# Editing a nanobody against prefoldin subunit beta

A tyrosine stands out from a helical surface rich in glutamine and methionine, offering both an aromatic ring and a hydroxyl group. It belongs to the target, prefoldin subunit beta from Candidatus Altarchaeales. Every structure and effect described here comes from computational prediction, and none has been measured.

Target sequence: MEMQDEVRNKIMQYQQMQEGLQYFMIQEQQLKSKISESEEALKKIENYNEGKIYAIVGRIMVETKKDETIAKLKEDKDIAEVRLKSMERQEAKLKEGITKLGTELQTFLQQAQPTQGGN

Starting nanobody: QVQLVESGGGLVQAGGSLRLSCAASGLYFDSSTIAWFRRAPGKEREFVAAINWSSGTTYYADSVKGRFTISRDHAKNTVSLQMNSLRPEDTAVYYCAAAVFDPGDDADDDPLYPYWGQGTRVTVSA

This is the structural model for those sequences.
């Protein structure tokens, strides 16, 4: 593989890994938001003993029961937490790979440039 | 821009075989993992098999071990899924997906795959 092809491939790989990192960060932000919303809802519903409770289902609101709503919120939160831990673990691996590739690319580009004559 | 294109789907009788192929373009393969997932009618998408491009390490769902083989072709930049001893339960749309790193034992976790093909339909008749 020629030197120019190797540099292009490393740059493409670096860009692809950066796109993957953006994907993970978006997914994690959505999971964190879901966890936070579930926690806040659980706090609010804990002492709500009178009045009606509604769930948002797509574009409509449907009346729901306190006990069923608490169980659903806890389940949703637990699922989101497990998935978030998995994504964070994989994000850490990806960040390590991005850092290593960036260092290799800098070193590669420095070695590919002709050394200026001089003693 | 990564593009994944599946091919090789079709209709086959139970006990038969099919070979699916996934052609990838715009993908830098050396750190990528390519996987097959499937979605049967009315069901959630499920993992089938994965291969890390660089190491060749493979992962299989228990339901397909011994019947399906995932492989890579460095010259063609393709990943194939050889499906033998097909059963009606294997009827699904099969999707090729790519991750930009090696998930290891988490290769079956579909949220880790940012890139997906459009799918190829496999129907296994009784």
């Amino acid at each position: 593989m020629e030197m120019q092809d190797e540099v292009r491939n490393k740059i493409m790989q670096y860009q692809q890994m950066q796109e993957g990192l953006q994907y993970f960060m978006i997914q994690e932000q959505q999971l964190k938001s879901k966890i936070s919303e579930s926690e806040e809802a659980l706090k609010k519903i804990e002492n709500y003993n009178e009045g009606k409770i509604y769930a948002i289902v797509g574009r409509i609101m449907v009346e729901t029961k306190k006990d069923e709503t608490i169980a659903k919120l806890k389940e949703d939160k637990d699922i989101a937490e497990v998935r978030l831990k998995s994504m964070e673990r994989q994000e850490a691996k990806l960040k390590e790979g991005i850092t290593k590739l960036g260092t290799e690319l800098q070193t590669f580009l420095q070695q590919a440039q002709p050394t200026q004559g001089g003693n | 821009q990564v593009q994944l294109v599946e091919s090789g789907g079709g209709l086959v009788q139970a006990g038969g075989s099919l070979r699916l192929s996934c052609a990838a373009s715009g993908l830098y393969f050396d750190s990528s993992t390519i996987a097959w997932f499937r979605r049967a009618p009315g069901k959630e998408r499920e993992f089938v098999a994965a291969i890390n491009w660089s190491s060749g390490t493979t992962y299989y769902a228990d339901s397909v071990k011994g019947r399906f083989t995932i492989s890579r072709d460095h010259a063609k930049n393709t990943v194939s899924l050889q499906m033998n001893s097909l059963r009606p339960e294997d009827t699904a749309v099969y999707y090729c997906a790519a991750a930009v790193f090696d998930p290891g034992d988490d290769a079956d976790d579909d949220p880790l795959y940012p890139y997906w093909g459009q799918g190829t339909r496999v129907t296994v008749s009784a």

Residues are numbered sequentially along each chain, without an antibody numbering scheme. At the start, the binder's CDR1 loop meets target N9, Q13 and Q16, while its long CDR3 loop spans target Q16 to F24 and a second helical stretch, R83 to L94. Each variant edits the running best, initially this nanobody, and is compared with it.

## 1. S31T and D106S

Together, S31T and D106S leave predicted affinity about the same. In CDR1, threonine's extra methyl group turns a glancing contact with target Q13 into packing. In CDR3, serine gives up the aspartate's salt bridge to target R89 and hydrogen bond to target Q90. A gain may offset a loss, or neither may matter much. Neither edit is kept.

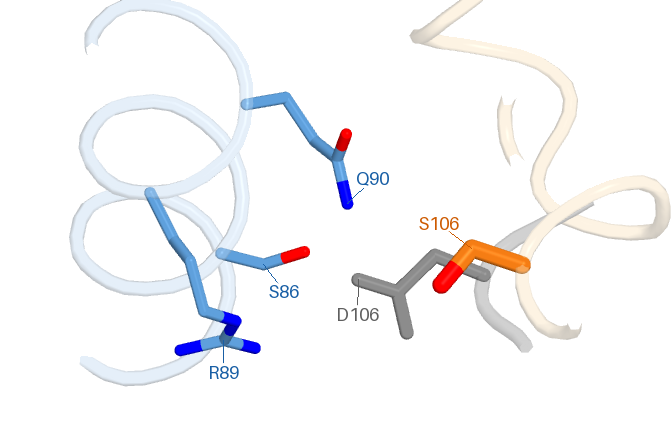
D106S beside target S86, R89 and Q90, with the old side chain in gray, the new one in orange and target residues in blue. Only one of the repeated predictions is pictured each time, with dashes for its possible hydrogen bonds; a bond that most other predictions lack is treated as absent in the text.

## 2. P114F

P114F is predicted to be harmful. The CDR3 proline rests against target Y23, whereas the phenylalanine variant cannot be placed on the target reliably. Proline may suit this spot because it is compact and restrains the backbone, and it stays.

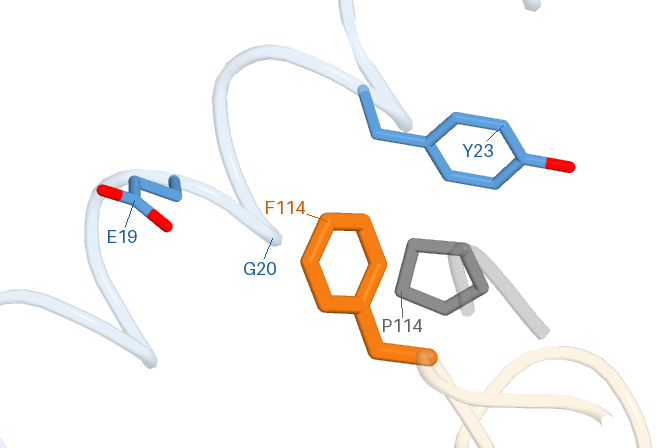
P114F with target E19, G20 and Y23.

## 3. P111L

With P111L, predicted affinity rises sharply. The proline makes a backbone hydrogen bond to target Y23 and lies against target R83. Leucine preserves both contacts and also reaches target L31 and M87, a hydrophobic patch that probably suits its branched side chain.

Nearby, binder D109 and D110 gain salt bridges to target R83, and binder D106 gains a hydrogen bond to target S86, so part of the benefit may come from a better seated loop. This variant becomes the running best.

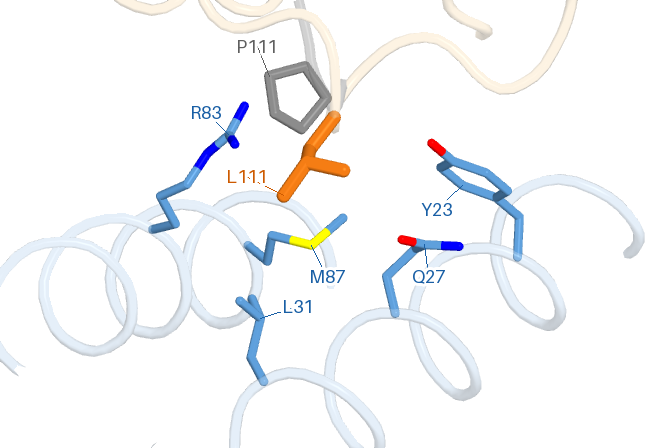
P111L among target Y23, Q27, L31, R83 and M87.

## 4. P103S

P103S is predicted to be harmless, with no clear benefit. In the running best, this CDR3 proline only grazes target Q90. Serine makes a backbone hydrogen bond to it, and the backbone of binder G26 gains one to target Q16. Such bonds may add little when they merely replace bonds to water. The edit is not carried forward.

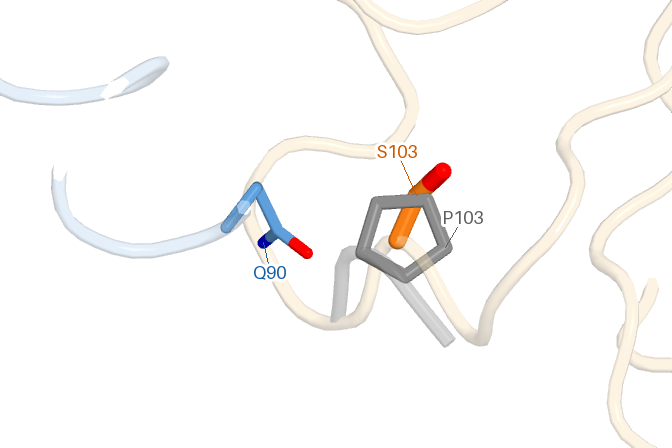
P103S next to target Q90.

## 5. F101L

The F101L variant is predicted to bind better. Phenylalanine at this CDR3 position makes only light contact with target Q90, while leucine settles against target K93 and L94. The backbone of neighboring binder D102 also gains a hydrogen bond to target Q90. A smaller side chain plausibly fits along this helix more easily than a rigid ring. F101L joins P111L in the running best.

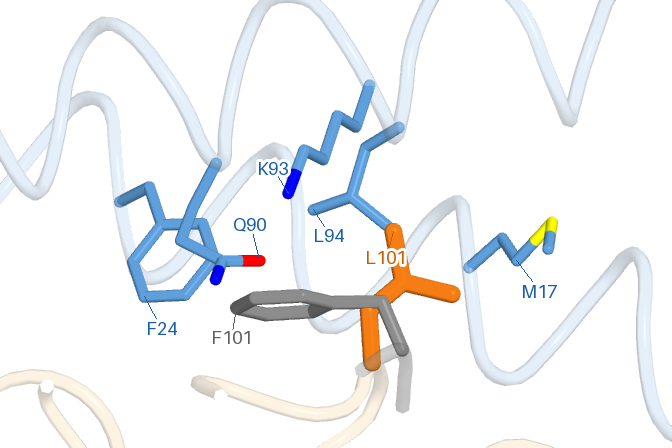
F101L with target M17, F24, Q90, K93 and L94.

## 6. F29L

For F29L, the predicted effect is neutral. Neither residue at this CDR1 position makes lasting contact with the target, which may be why swapping one hydrophobic side chain for another is tolerated. Binder L27 picks up packing against target Q16 without evident benefit, and the running best is unchanged.

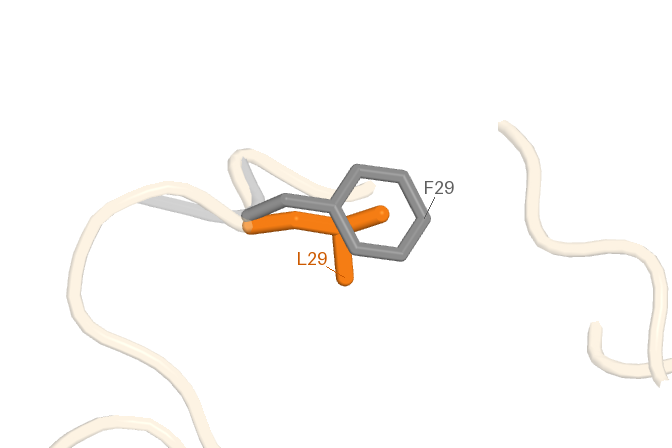
F29L, with no target residue near enough to be drawn.

## 7. D109E and Y113P

When D109E and Y113P are combined, predicted affinity falls steeply. Beforehand, binder D109 forms a salt bridge with target R83, and binder Y113 brushes target Y23. Afterward, the complex is too uncertain for its contacts to be read.

Glutamate retains the negative charge, whereas proline removes an aromatic ring and a backbone NH and restricts the shape of CDR3. Chemistry makes Y113P the likelier cause, but this variant cannot separate the edits. Both are dropped.

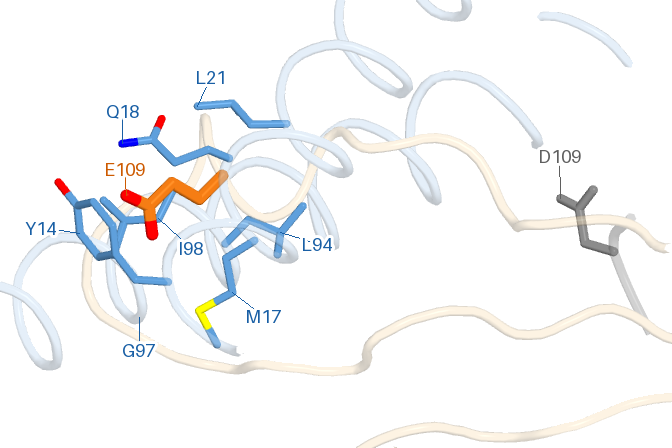
D109E, with the variant laid onto the earlier design's pose and target residues including M17, L21 and L94 drawn.

## 8. N52V

N52V leaves predicted affinity essentially level. This CDR2 position has no stable target contact as either asparagine or valine. Contacts shift elsewhere: among other changes, binder S32 gains a hydrogen bond to target Q16, while binder V100 loses its packing against target M17. These distant shifts bring no net advantage, and the asparagine stays.

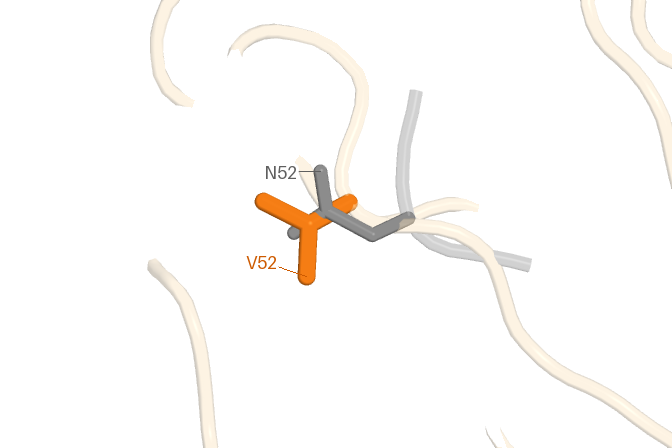
N52V, with no target residue within drawing range.

## 9. L111D

L111D has a negative predicted effect. Aspartate keeps the backbone hydrogen bond to target Y23 and the contact with target M87, and it forms its own salt bridge with target R83. However, packing against target L31 disappears, as do the bridges from binder D109 and D110 to that arginine.

Another acid in this already acidic stretch may simply compete for the same partner while sacrificing hydrophobic contact. Leucine is retained.

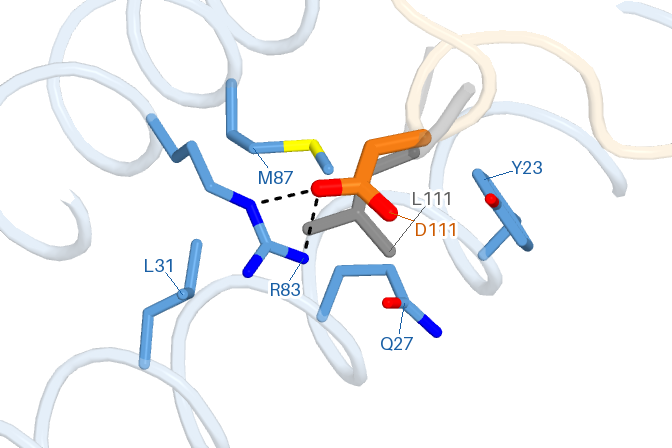
L111D among target Y23, Q27, L31, R83 and M87.

## 10. L101N

The L101N variant is predicted to bind about as well as the running best. Leucine's packing against target K93 and L94 gives way to hydrogen bonds with target Q90, including its backbone. Binder V100 moves from target Q16 and M17 to target G20.

Asparagine is polar but close to leucine in shape, which suggests that leucine's advantage over phenylalanine lies more in fit than in hydrophobicity. The running best keeps leucine.

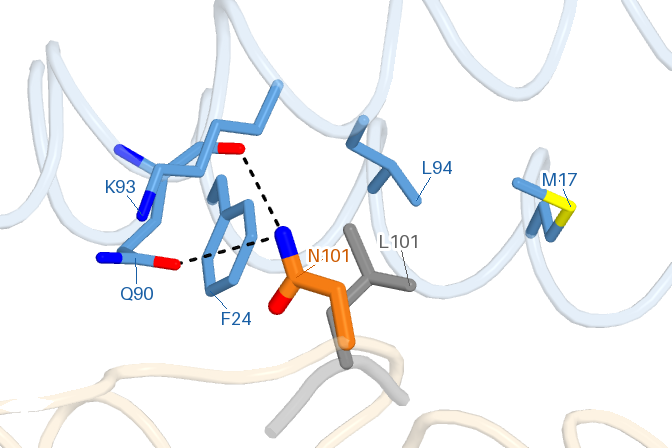
L101N with target M17, F24, Q90, K93 and L94.

## 11. Y28K

Y28K is predicted to be very harmful. The CDR1 tyrosine lies against target M12 and Q13, with its backbone hydrogen-bonded to target Q16. Lysine holds no consistent contact, and the nanobody adopts a different pose. The broad ring probably anchors this end of the interface in a way that a flexible, charged chain cannot. The edit is discarded.

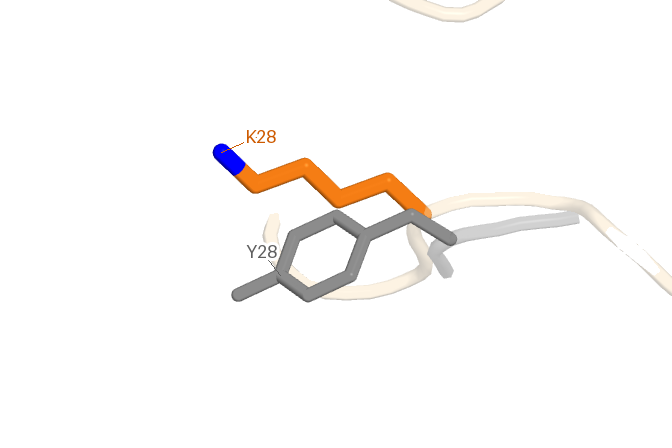
Y28K, with the old binder laid onto the new pose and no target residue close enough to draw.

## 12. Y113I

With Y113I, the nanobody is predicted to bind far worse. The tyrosine has only a marginal contact with target Y23, yet isoleucine leaves no dependable model of the complex. That contact does not explain so large a loss, and the ring may instead support the conformation of CDR3. This would also fit variant 7, where proline replaces it. The tyrosine stays.

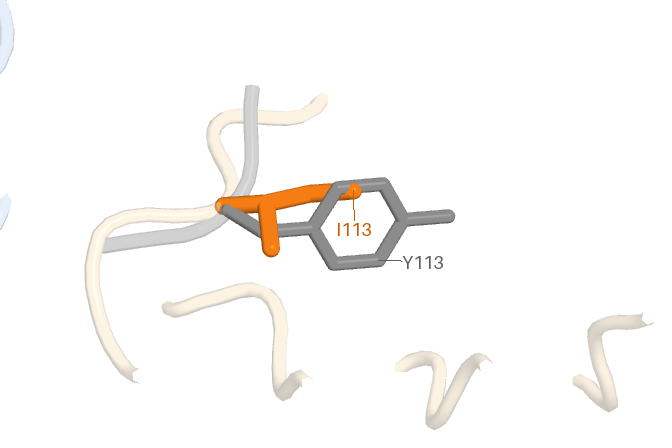
Y113I, with the variant laid onto the earlier design's pose and no target residue close enough to draw.

## 13. D109Q and L112I

The pair D109Q and L112I is predicted to be harmless. Uncharged glutamine loses the salt bridge to target R83, and binder D110 loses its bridge too. Isoleucine trades leucine's packing against target S86 and M87 for faint contacts with target Y23, F24, M87 and Q90.

New hydrogen bonds, from binder D102 to target K93 and from binder P103 and D106 to target Q90, may compensate. The salt bridges appear dispensable in this setting, but neither edit is adopted.

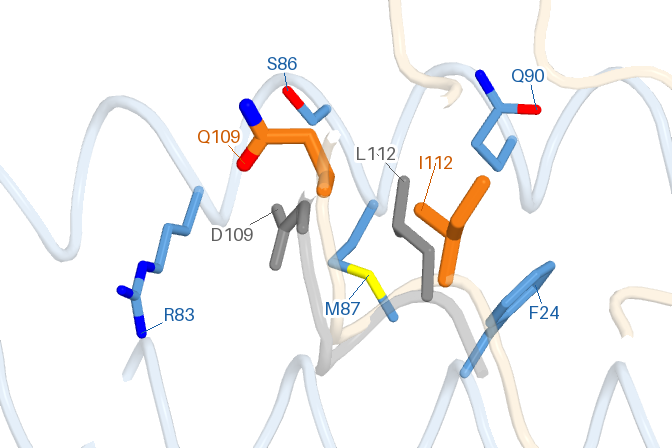
L112I and D109Q with target F24, R83, S86, M87 and Q90.

## 14. Y115T

Y115T makes predicted affinity fall. This CDR3 tyrosine rests on target Q16 and hydrogen-bonds to target E19, and threonine does neither. Although it also carries a hydroxyl, it is probably too short to span the gap. Binder V100 loses packing against target Q16 and L94 as well. The running best stands.

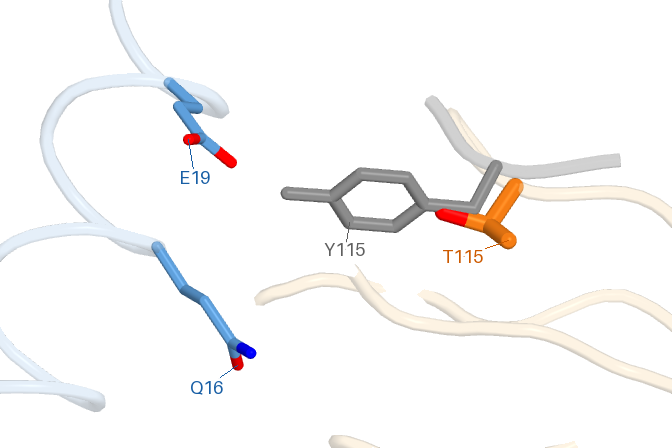
Y115T beside target Q16 and E19.

## 15. L111W

For L111W, the predicted effect is negative. Like leucine, tryptophan contacts target L31, R83 and M87 and keeps the backbone hydrogen bond to target Y23, but binder D110 loses its salt bridge to target R83. The contacts explain little, since variant 13 tolerates losing that bridge. The bulky ring may fit the patch less comfortably, and leucine remains.

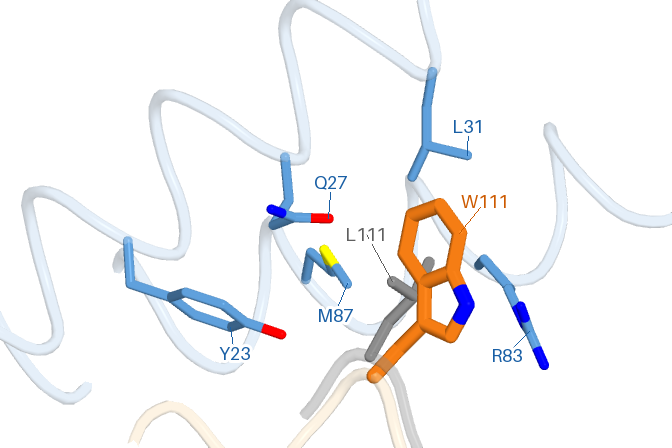
L111W among target Y23, Q27, L31, R83 and M87.

## 16. A99V and P103L

A99V and P103L together are predicted to be helpful. Valine just reaches target F24, where alanine has no regular target contact. Leucine replaces proline's slight touch on target Q90 with packing and a backbone hydrogen bond. Farther away, binder V2 and G26 gain contacts with target Q16, and binder Y28 gains a hydrogen bond to target Q13, although some CDR3 contacts are lost.

Serine at binder position 103 also bonds through its backbone, without benefit, so added nonpolar bulk may be what counts. Neither edit is tested alone, and both enter the running best.

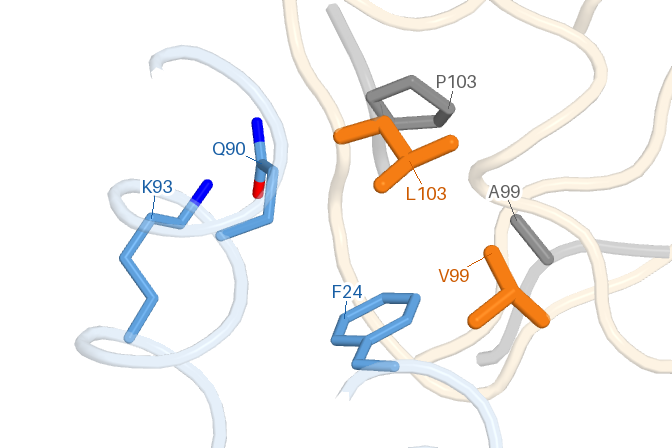
P103L and A99V with target F24, Q90 and K93.

## 17. G26D

After G26D, predicted affinity holds steady. Both glycine and aspartate hydrogen-bond to target Q16 through the CDR1 backbone, so the added side chain seems to contribute little. The edit is left out.

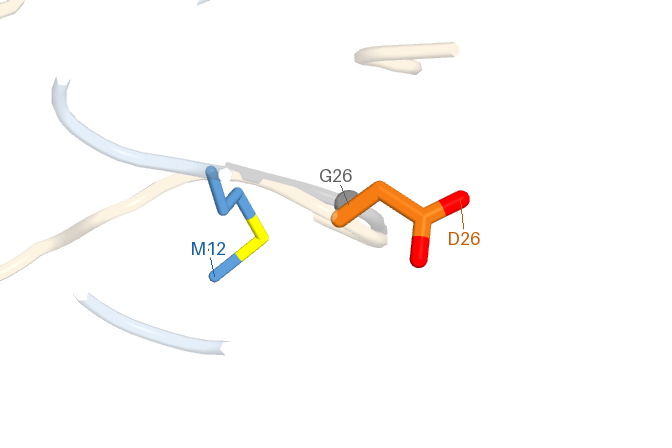
G26D near target M12.

## What the predictions favor

The overall best is variant 16, which carries A99V, F101L, P103L and P111L and is predicted to bind far better than the start, with a confidently modelled interface.

Final nanobody: QVQLVESGGGLVQAGGSLRLSCAASGLYFDSSTIAWFRRAPGKEREFVAAINWSSGTTYYADSVKGRFTISRDHAKNTVSLQMNSLRPEDTAVYYCAAVVLDLGDDADDDLLYPYWGQGTRVTVSA

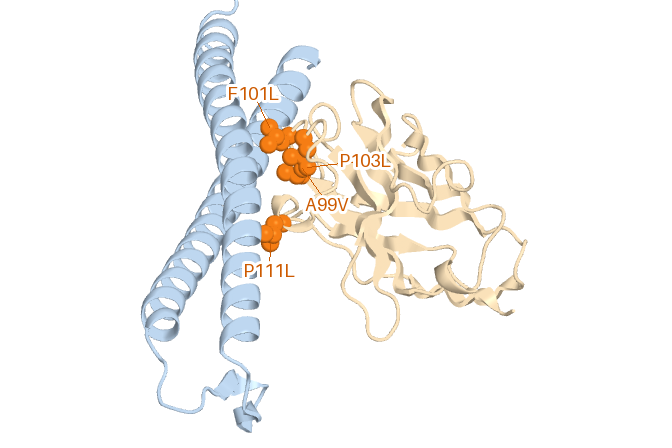
The whole final complex, with the target in pale blue, the binder in pale orange and side chains that differ from the start as orange spheres.

The predictions favor a binder whose CDR3 lays medium-sized side chains along the target's helices. The clearest preference is for leucine at binder position 111, facing target L31 and R83, over proline, aspartate or tryptophan. At binder position 101, near target Q90 to L94, leucine is favored over phenylalanine, and asparagine serves about as well. Binder V99 and L103 are favored as a pair.

Several ring-bearing binder residues appear to carry or shape the interface: Y28 against target M12 and Q13, Y113 and P114 beside target Y23, and Y115 reaching target E19. Individual salt bridges to target R83 and R89 look more negotiable, and the edits tried at binder positions 26, 29 and 52 change little. For predicted affinity, it is best to preserve those tyrosines and the proline, avoid an acid or a bulky ring at binder position 111, and put side-chain fit ahead of extra polar contacts.